Designing a minibinder against a DUF892 family protein

The target is a DUF892 family protein from Alphaproteobacteria, possibly a single domain of it, and the binder has 80 residues. All structures and effects on binding described here are computed, not measured in a laboratory.

Target sequence: MSTGTSDLSALLSTCLEDLYAGRCLAAEALPPIGASVGKQLSDAVNAIAQAYRDQARDIGSLEDIVDPADNLWMAGIMRDARRDTETINAGALRDIAIIGAVRKALVADEVSLEAAVAIAQRLERHRVHDALKAMQSYARTTDDQFRDLLYAMTTGTA

Starting design: MAVDVLAAALGLEDPSFKELLREFYEAKEEFIEVVGDEEKAREISRAAVVATYHADDPEEKREKVEEYKEILEKGIAENQ

Predicted structure:
């Protein structure tokens, strides 16, 4: 690309490519991470991985992803999570660390989706707007739930 | 969607419990809209998740979600 992004439509396409890449990356990385944690958290992490696969499919139906960008932020989050599974012993402490990693991914989603939703609304891209809004609601709700799970898992821990 | 994740984490994944969780989080959003106290809504949902996570069996888990859903509903009713 010899020219940078120069209008809202091009910026929305960049956002969609970045969101798509992040979803694909997280959907691939999360199942092995989930296999290393307690059963209930593992099942929750696998449900999130499936949601990310579904979201990637939905984004692909909204936009022809011709040249997907790397999602460097999601890559870093997933690498840190994998490192935690290698350096923190299995048990409650690892579970706490992985909750934190998942929350980082969801908060990054909230930030990215807020911008993309606003751009889609401005451009009157209603089908795109509605799909991204649903993804934003999922991220916000799931992060809120994981915040509560963190509190529940640390209550009564010795 | 998001209730699938929480149901898995709480160890009770049957469809009726997922529907109850859906109703709970719908009540939470209505509480925020009607009462205007997002911090209180978060305190209530945290208490609900903590109580449900530590409940020993499926019936108790349902009872805890129902109990906290009623707290949200009372707040909504008192502010309409």
């Amino acid at each position: 690309m010899s020219t940078g992004t120069s209008d809202l439509s091009a910026l929305l396409s960049t956002c969609l490519e970045d969101l798509y890449a992040g979803r694909c990356l997280a959907a691939e990385a999360l199942p092995p991470i989930g296999a290393s944690v307690g059963k209930q958290l593992s099942d929750a992490v696998n449900a999130i991985a499936q949601a990310y696969r579904d979201q990637a499919r939905d984004i692909g139906s909204l936009e022809d992803i011709v040249d997907p960008a790397d999602n460097l932020w999601m890559a870093g989050i997933m690498r840190d999570a994998r490192r935690d599974t290698e350096t923190i012993n299995a048990g409650a402490l690892r579970d706490i660390a992985i909750i934190g990693a998942v929350r980082k991914a969801l908060v990054a989603d909230e930030v990215s989706l807020e911008a993309a939703v606003a751009i889609a609304q401005r451009l009157e891209r209603h089908r795109v707007h509605d799909a991204l809004k649903a993804m934003q609601s999922y991220a916000r709700t799931t992060d809120d739930q994981f915040r509560d799970l963190l509190y529940a898992m640390t209550t009564g821990t010795a | 969607m998001a209730v699938d994740v929480l149901a898995a984490a709480l160890g009770l994944e049957d469809p009726s419990f997922k529907e109850l969780l859906r109703e709970f989080y719908e009540a939470k959003e209505e509480f925020i809209e009607v009462v205007g106290d997002e911090e209180k809504a978060r305190e209530i949902s945290r208490a609900a998740v903590v109580a449900t996570y530590h409940a020993d069996d499926p019936e108790e888990k349902r009872e805890k979600v129902e109990e906290y859903k009623e707290i949200l509903e009372k707040g909504i009713a008192e502010n309409q």

The binder's first helix lies against target residues Q40 to I48, along with Q145, F146 and L149. Its third helix follows the target from D148 to M153, while its second contributes Y25 and K28. Each mutant makes one substitution in the running best, initially the starting design, and is compared with it.

Problem. Binder V50, in the third helix, rests against target Y151 and A152. What does V to W at position 50 do?

Solution. Predicted affinity is about level, and valine stays. Tryptophan keeps those contacts, reaches target G156 and T157, and hydrogen-bonds to T155. There is apparently room here, but little reward for filling it.

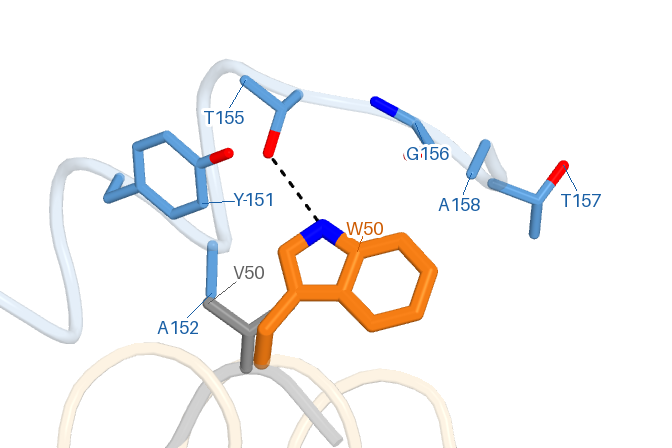
V to W at position 50 near target Y151, A152 and T155, with the old side chain gray, the new one orange and target residues blue. The close-ups each come from a single predicted structure, whose polar contacts are dashed; the text follows the consensus of the predictions, so the two can differ.

Problem. Binder K28 forms a salt bridge with target D144. How does K to F at position 28 fare?

Solution. The substitution is predicted to be harmless but no help, and is not kept. Phenylalanine finds no lasting partner on the target. Binder R42 now pairs with D144, which may offset the lost bridge.

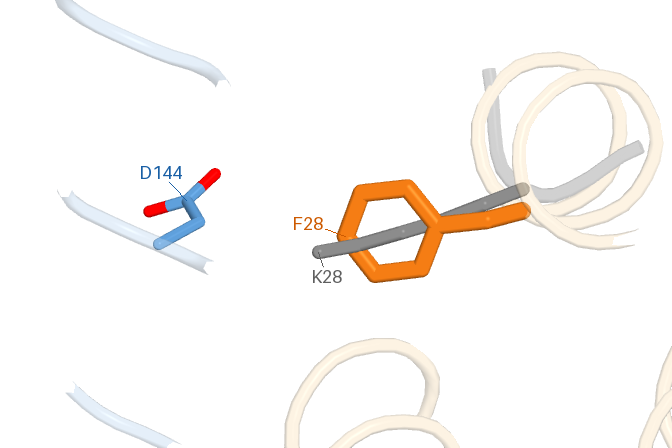
K to F at position 28, with target D144.

Problem. Binder A9, in the first helix, touches target L149 and hydrogen-bonds through the backbone to Q40. What follows from A to T at position 9?

Solution. Predicted affinity falls sharply. The mutant cannot be placed on the target with confidence, so its contacts are unknown. Threonine branches close to the backbone, and may crowd this spot or strain the helix.

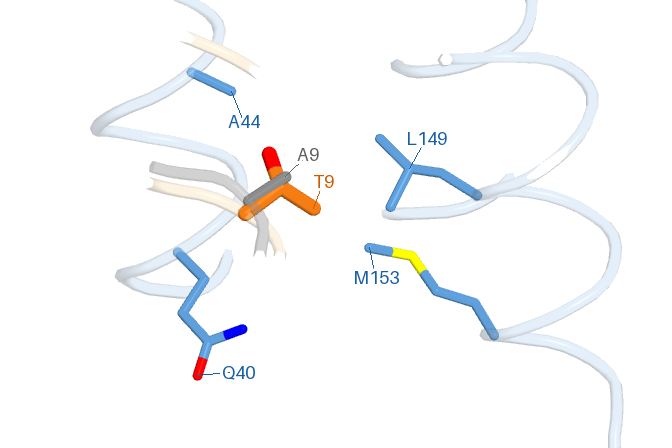
A to T at position 9, laid onto the earlier design's pose, with target Q40, A44, L149 and M153.

Problem. Binder R46, in the third helix, lies against target Y151. What is the effect of R to S at position 46?

Solution. It is predicted to be harmful. Serine only grazes target D148 and Y151, probably because it is too short to cover the tyrosine ring as arginine does.

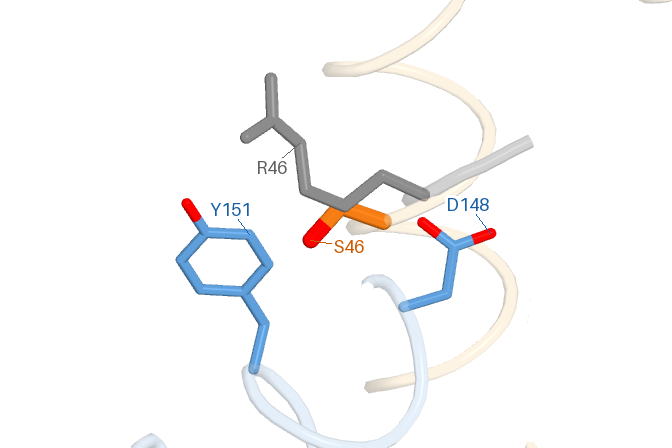
R to S at position 46, with target D148 and Y151.

Problem. Binder E13, in a loop, sits near target D43, which is also negatively charged. What happens with E to Q at position 13?

Solution. Predicted affinity rises, and this mutant becomes the running best. Glutamine makes only light contact with D43, and binder R46 gains a salt bridge with target D148. The likely benefit is relief of repulsion, since glutamine has much the same shape as glutamate without the charge.

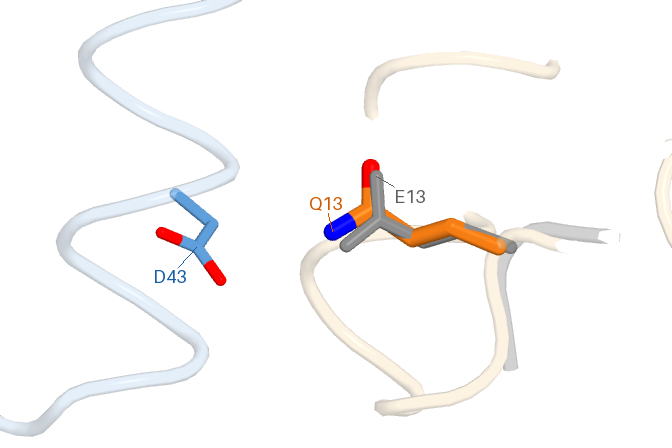
E to Q at position 13, with target D43.

Problem. Binder A8, in the first helix, touches target D43 and A44. How does A to V at position 8 compare?

Solution. Predicted affinity drops steeply. Valine touches the same residues, but farther away the bridge from binder R46 to target D148 disappears and other contacts shift. Its extra bulk may disturb the seating of closely fitted helices.

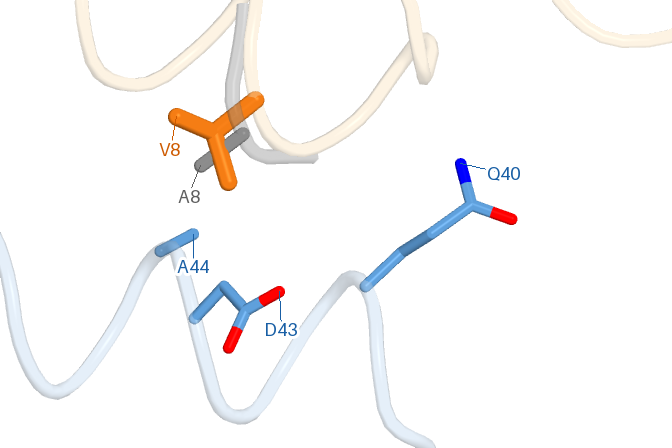
A to V at position 8, with target Q40, D43 and A44.

Problem. Binder A9 still meets target Q40 and L149. What about A to E at position 9?

Solution. This is predicted to be very harmful. Glutamate touches target A152 and M153 instead, the bond to Q40 is gone, and binder V5 loses target A44 and F146. Taken with the threonine result, this suggests a site suited to a small, nonpolar side chain.

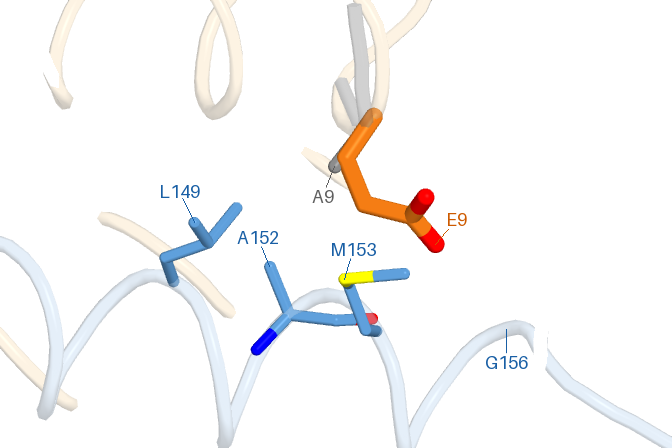
A to E at position 9, with the old binder laid onto the new pose, near target L149, A152 and M153.

Problem. Binder K28 pairs with target D144 in the running best. What comes of K to L at position 28?

Solution. The substitution is predicted to be helpful and is carried forward alongside Q13. Leucine has no persistent target contact, but target Q145 gains hydrogen bonds with binder Y25 and the backbone of binder A2. Phenylalanine also removed the lysine, without benefit, so losing the charge seems an incomplete explanation. Leucine may suit the binder's own helix better, though the contacts do not establish this.

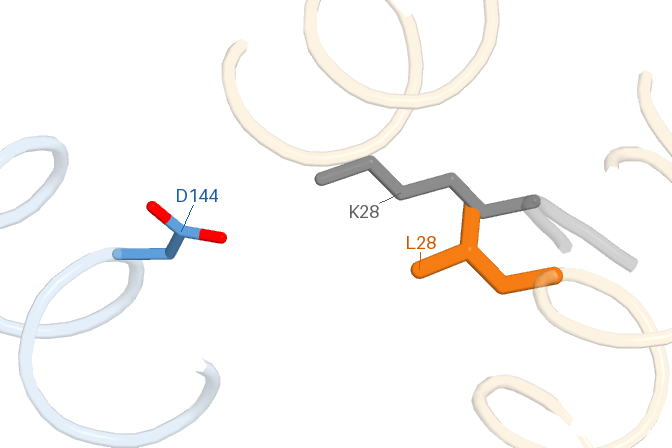
K to L at position 28, with target D144.

Problem. Binder L6, in the first helix, leans on target Q145. What does L to V at position 6 bring?

Solution. It brings a large fall in predicted affinity. Valine still touches Q145, but that residue's hydrogen bonds with binder A2 and Y25 vanish. A shorter side chain, less suited to helices, may fail to support the surrounding arrangement.

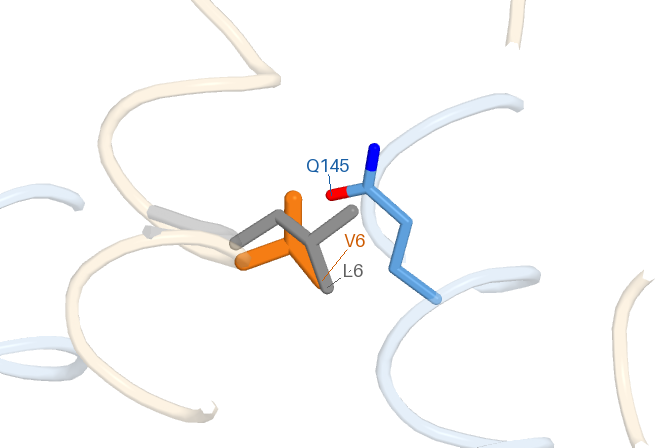
L to V at position 6, with target Q145.

Problem. Binder R46 now rests on target D148 and Y151. How does R to M at position 46 turn out?

Solution. Predicted affinity hardly moves, so arginine remains. Methionine preserves the same contacts. Since serine was unfavorable here, length appears to matter more than positive charge.

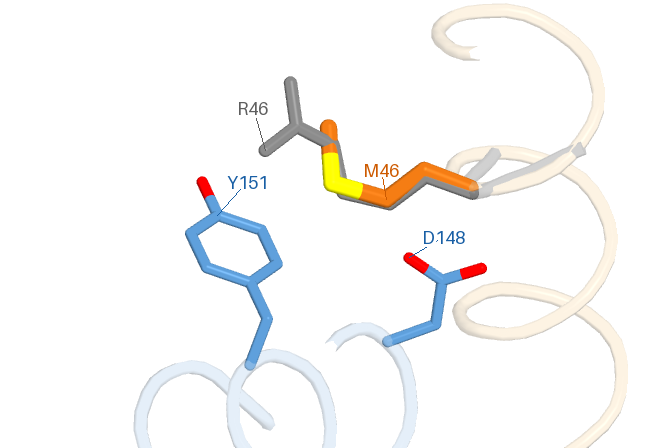
R to M at position 46, with target D148 and Y151.

Problem. Binder A2, just before the first helix, touches target Y138 and T141 and bonds through the backbone to Q145. What results from A to S at position 2?

Solution. Predicted affinity falls. Serine merely brushes Y138, and the bond to Q145 is absent. A hydroxyl that favors water may sit less readily against the aromatic ring than alanine's methyl group.

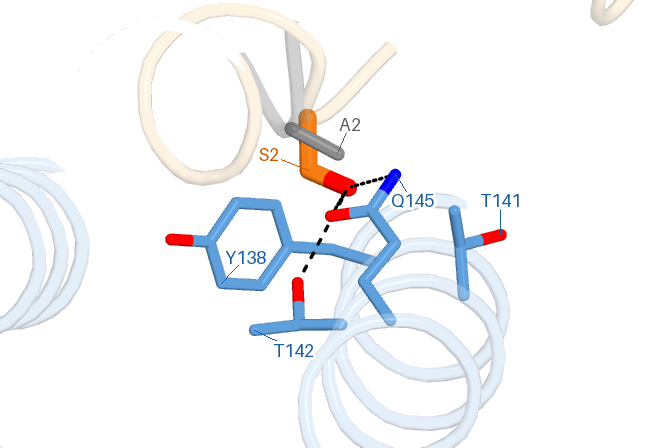
A to S at position 2, with target Y138, T141, T142 and Q145.

Problem. Binder Y53, in the third helix, covers target L149, A152 and M153. What does Y to E at position 53 do?

Solution. The predicted harm is large. Glutamate retains only A152, and the bond between binder A9 and target Q40 breaks. A charged group is probably a poor replacement for a broad ring on this hydrophobic patch.

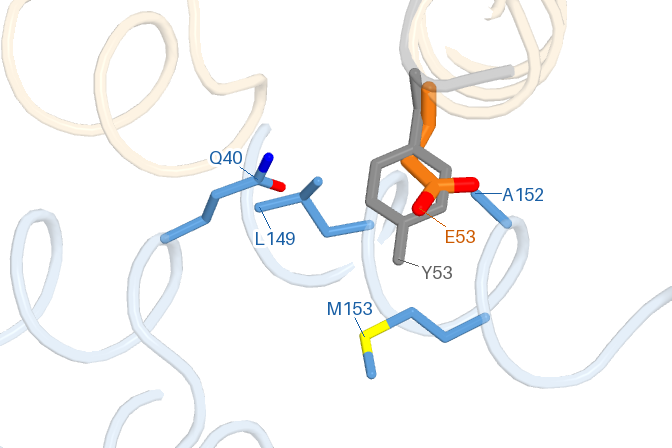
Y to E at position 53, with target Q40, L149, A152 and M153.

Problem. With binder Y53 again over target L149, A152 and M153, how does Y to F at position 53 fare?

Solution. It is predicted to be harmless, with no clear gain, and tyrosine stays. Phenylalanine covers the same patch, suggesting that the ring does the work and the hydroxyl is dispensable.

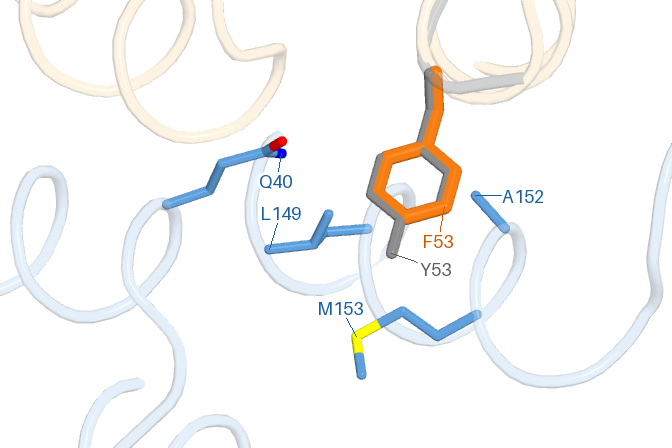
Y to F at position 53, with target Q40, L149, A152 and M153.

Problem. Binder V49, in the third helix, contacts target D148. What is the effect of V to M at position 49?

Solution. Predicted affinity declines, even though methionine keeps D148 and also reaches target L149. The contacts do not explain the loss, although the longer, more flexible chain may fit less neatly.

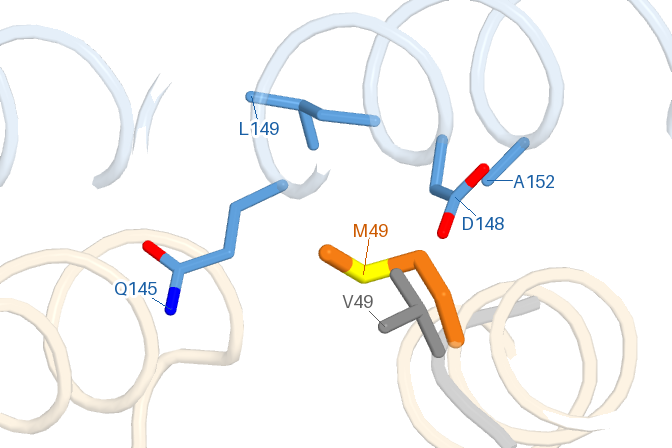
V to M at position 49, with target Q145, D148, L149 and A152.

Problem. Binder L12 lies in a loop and has no consistent contact with the target. What happens with L to N at position 12?

Solution. Predicted affinity falls a long way. Asparagine likewise stays clear of the target, yet binder A2 and Y25 lose their hydrogen bonds to target Q145. The effect is presumably indirect: leucine may anchor the first helix against the rest of the binder.

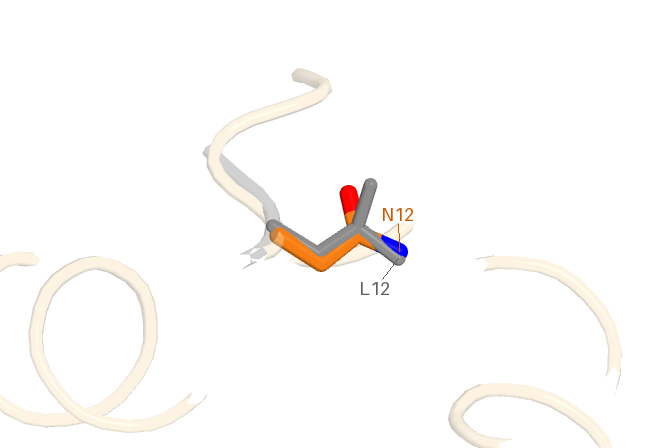
L to N at position 12, with no target residue close enough to be drawn.

Problem. Binder Y25, in the second helix, touches target T141 and Q145 and hydrogen-bonds to the latter. How does Y to R at position 25 compare?

Solution. It is predicted to be harmful. Arginine leaves Q145 and only skims T141. Although it can form hydrogen bonds, its flexible chain seems unable to reproduce the fit of the rigid ring.

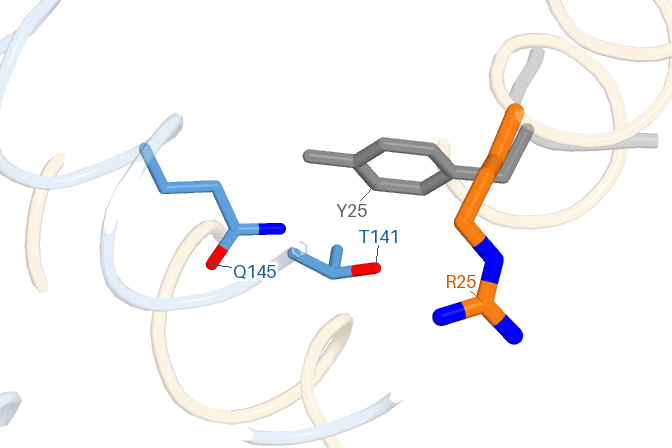
Y to R at position 25, with target T141 and Q145.

Problem. Binder Y53 remains against target L149, A152 and M153. What follows from Y to R at position 53?

Solution. Predicted affinity is much lower. Arginine keeps L149 and hydrogen-bonds to target Q40, but gives up A152 and M153. Bonds from binder A9 to Q40, Q13 to D43 and Y25 to Q145 also disappear. With either charge unfavorable and phenylalanine tolerated, this patch appears to prefer an uncharged ring.

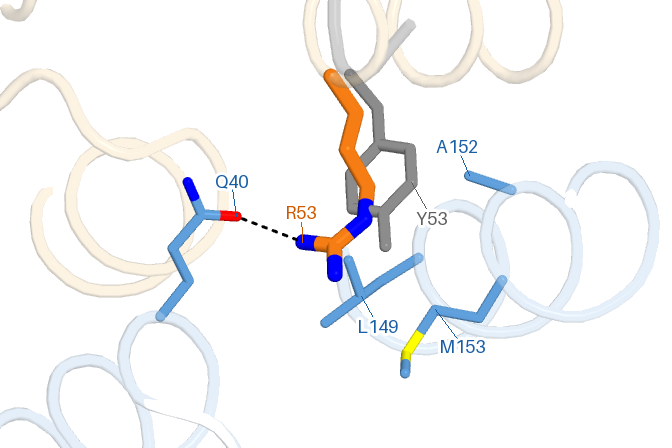
Y to R at position 53, with target Q40, L149, A152 and M153.

Problem. Binder V5, in the first helix, sits against target A47, I48 and F146. What does V to A at position 5 do?

Solution. Predicted affinity rises, and the mutant becomes the running best. Alanine keeps I48 and F146 and trades A47 for A44. The gain comes despite losing the hydrogen bond from binder Y25 to target Q145, perhaps because a smaller, helix-favoring residue lets the first helix settle more snugly.

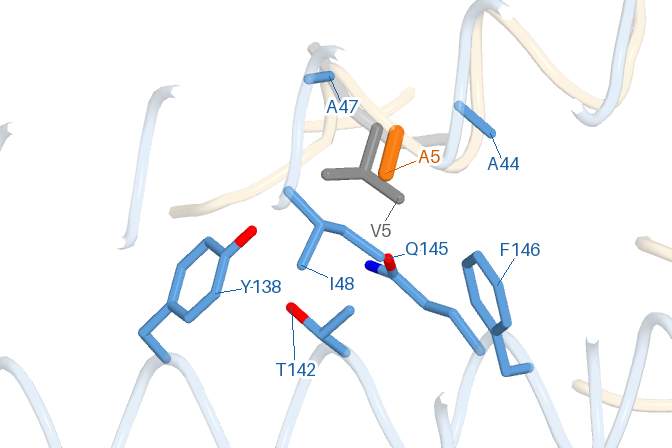
V to A at position 5, with target A44, A47, I48 and F146.

The overall best design combines E to Q at position 13, K to L at position 28 and V to A at position 5. Its predicted affinity is far above that of the start, and its interface is modelled with confidence, including a hydrogen bond from binder Q13 to target D43.

Final design: MAVDALAAALGLQDPSFKELLREFYEALEEFIEVVGDEEKAREISRAAVVATYHADDPEEKREKVEEYKEILEKGIAENQ

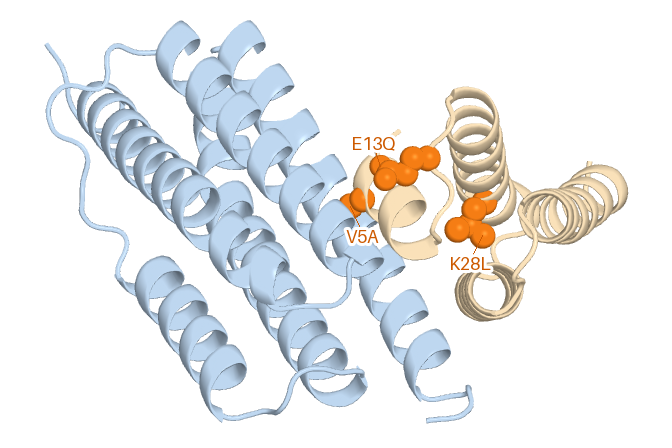
The whole final complex, with the target pale blue, the binder pale orange and side chains that differ from the start as orange spheres.

The predictions favor a binder whose first helix presents small side chains, with alanines at positions 5, 8 and 9 facing target A44, I48, F146 and L149. Target Q145 is best met by binder A2, L6 and Y25, and target D43 by a neutral glutamine at position 13. In the third helix, they favor a long side chain at 46 against target Y151, compact valine at 49, and an aromatic ring at 53 over target A152 and M153. Position 50 accepts more bulk without predicted gain.

They also favor leucine at binder positions 12 and 28, although neither steadily touches the target. The things to avoid, on these predictions, are larger side chains at 8 and 9, shorter ones at 6 and 46, polar replacements at 2 and 12, negative charge beside target D43, and either charge at position 53.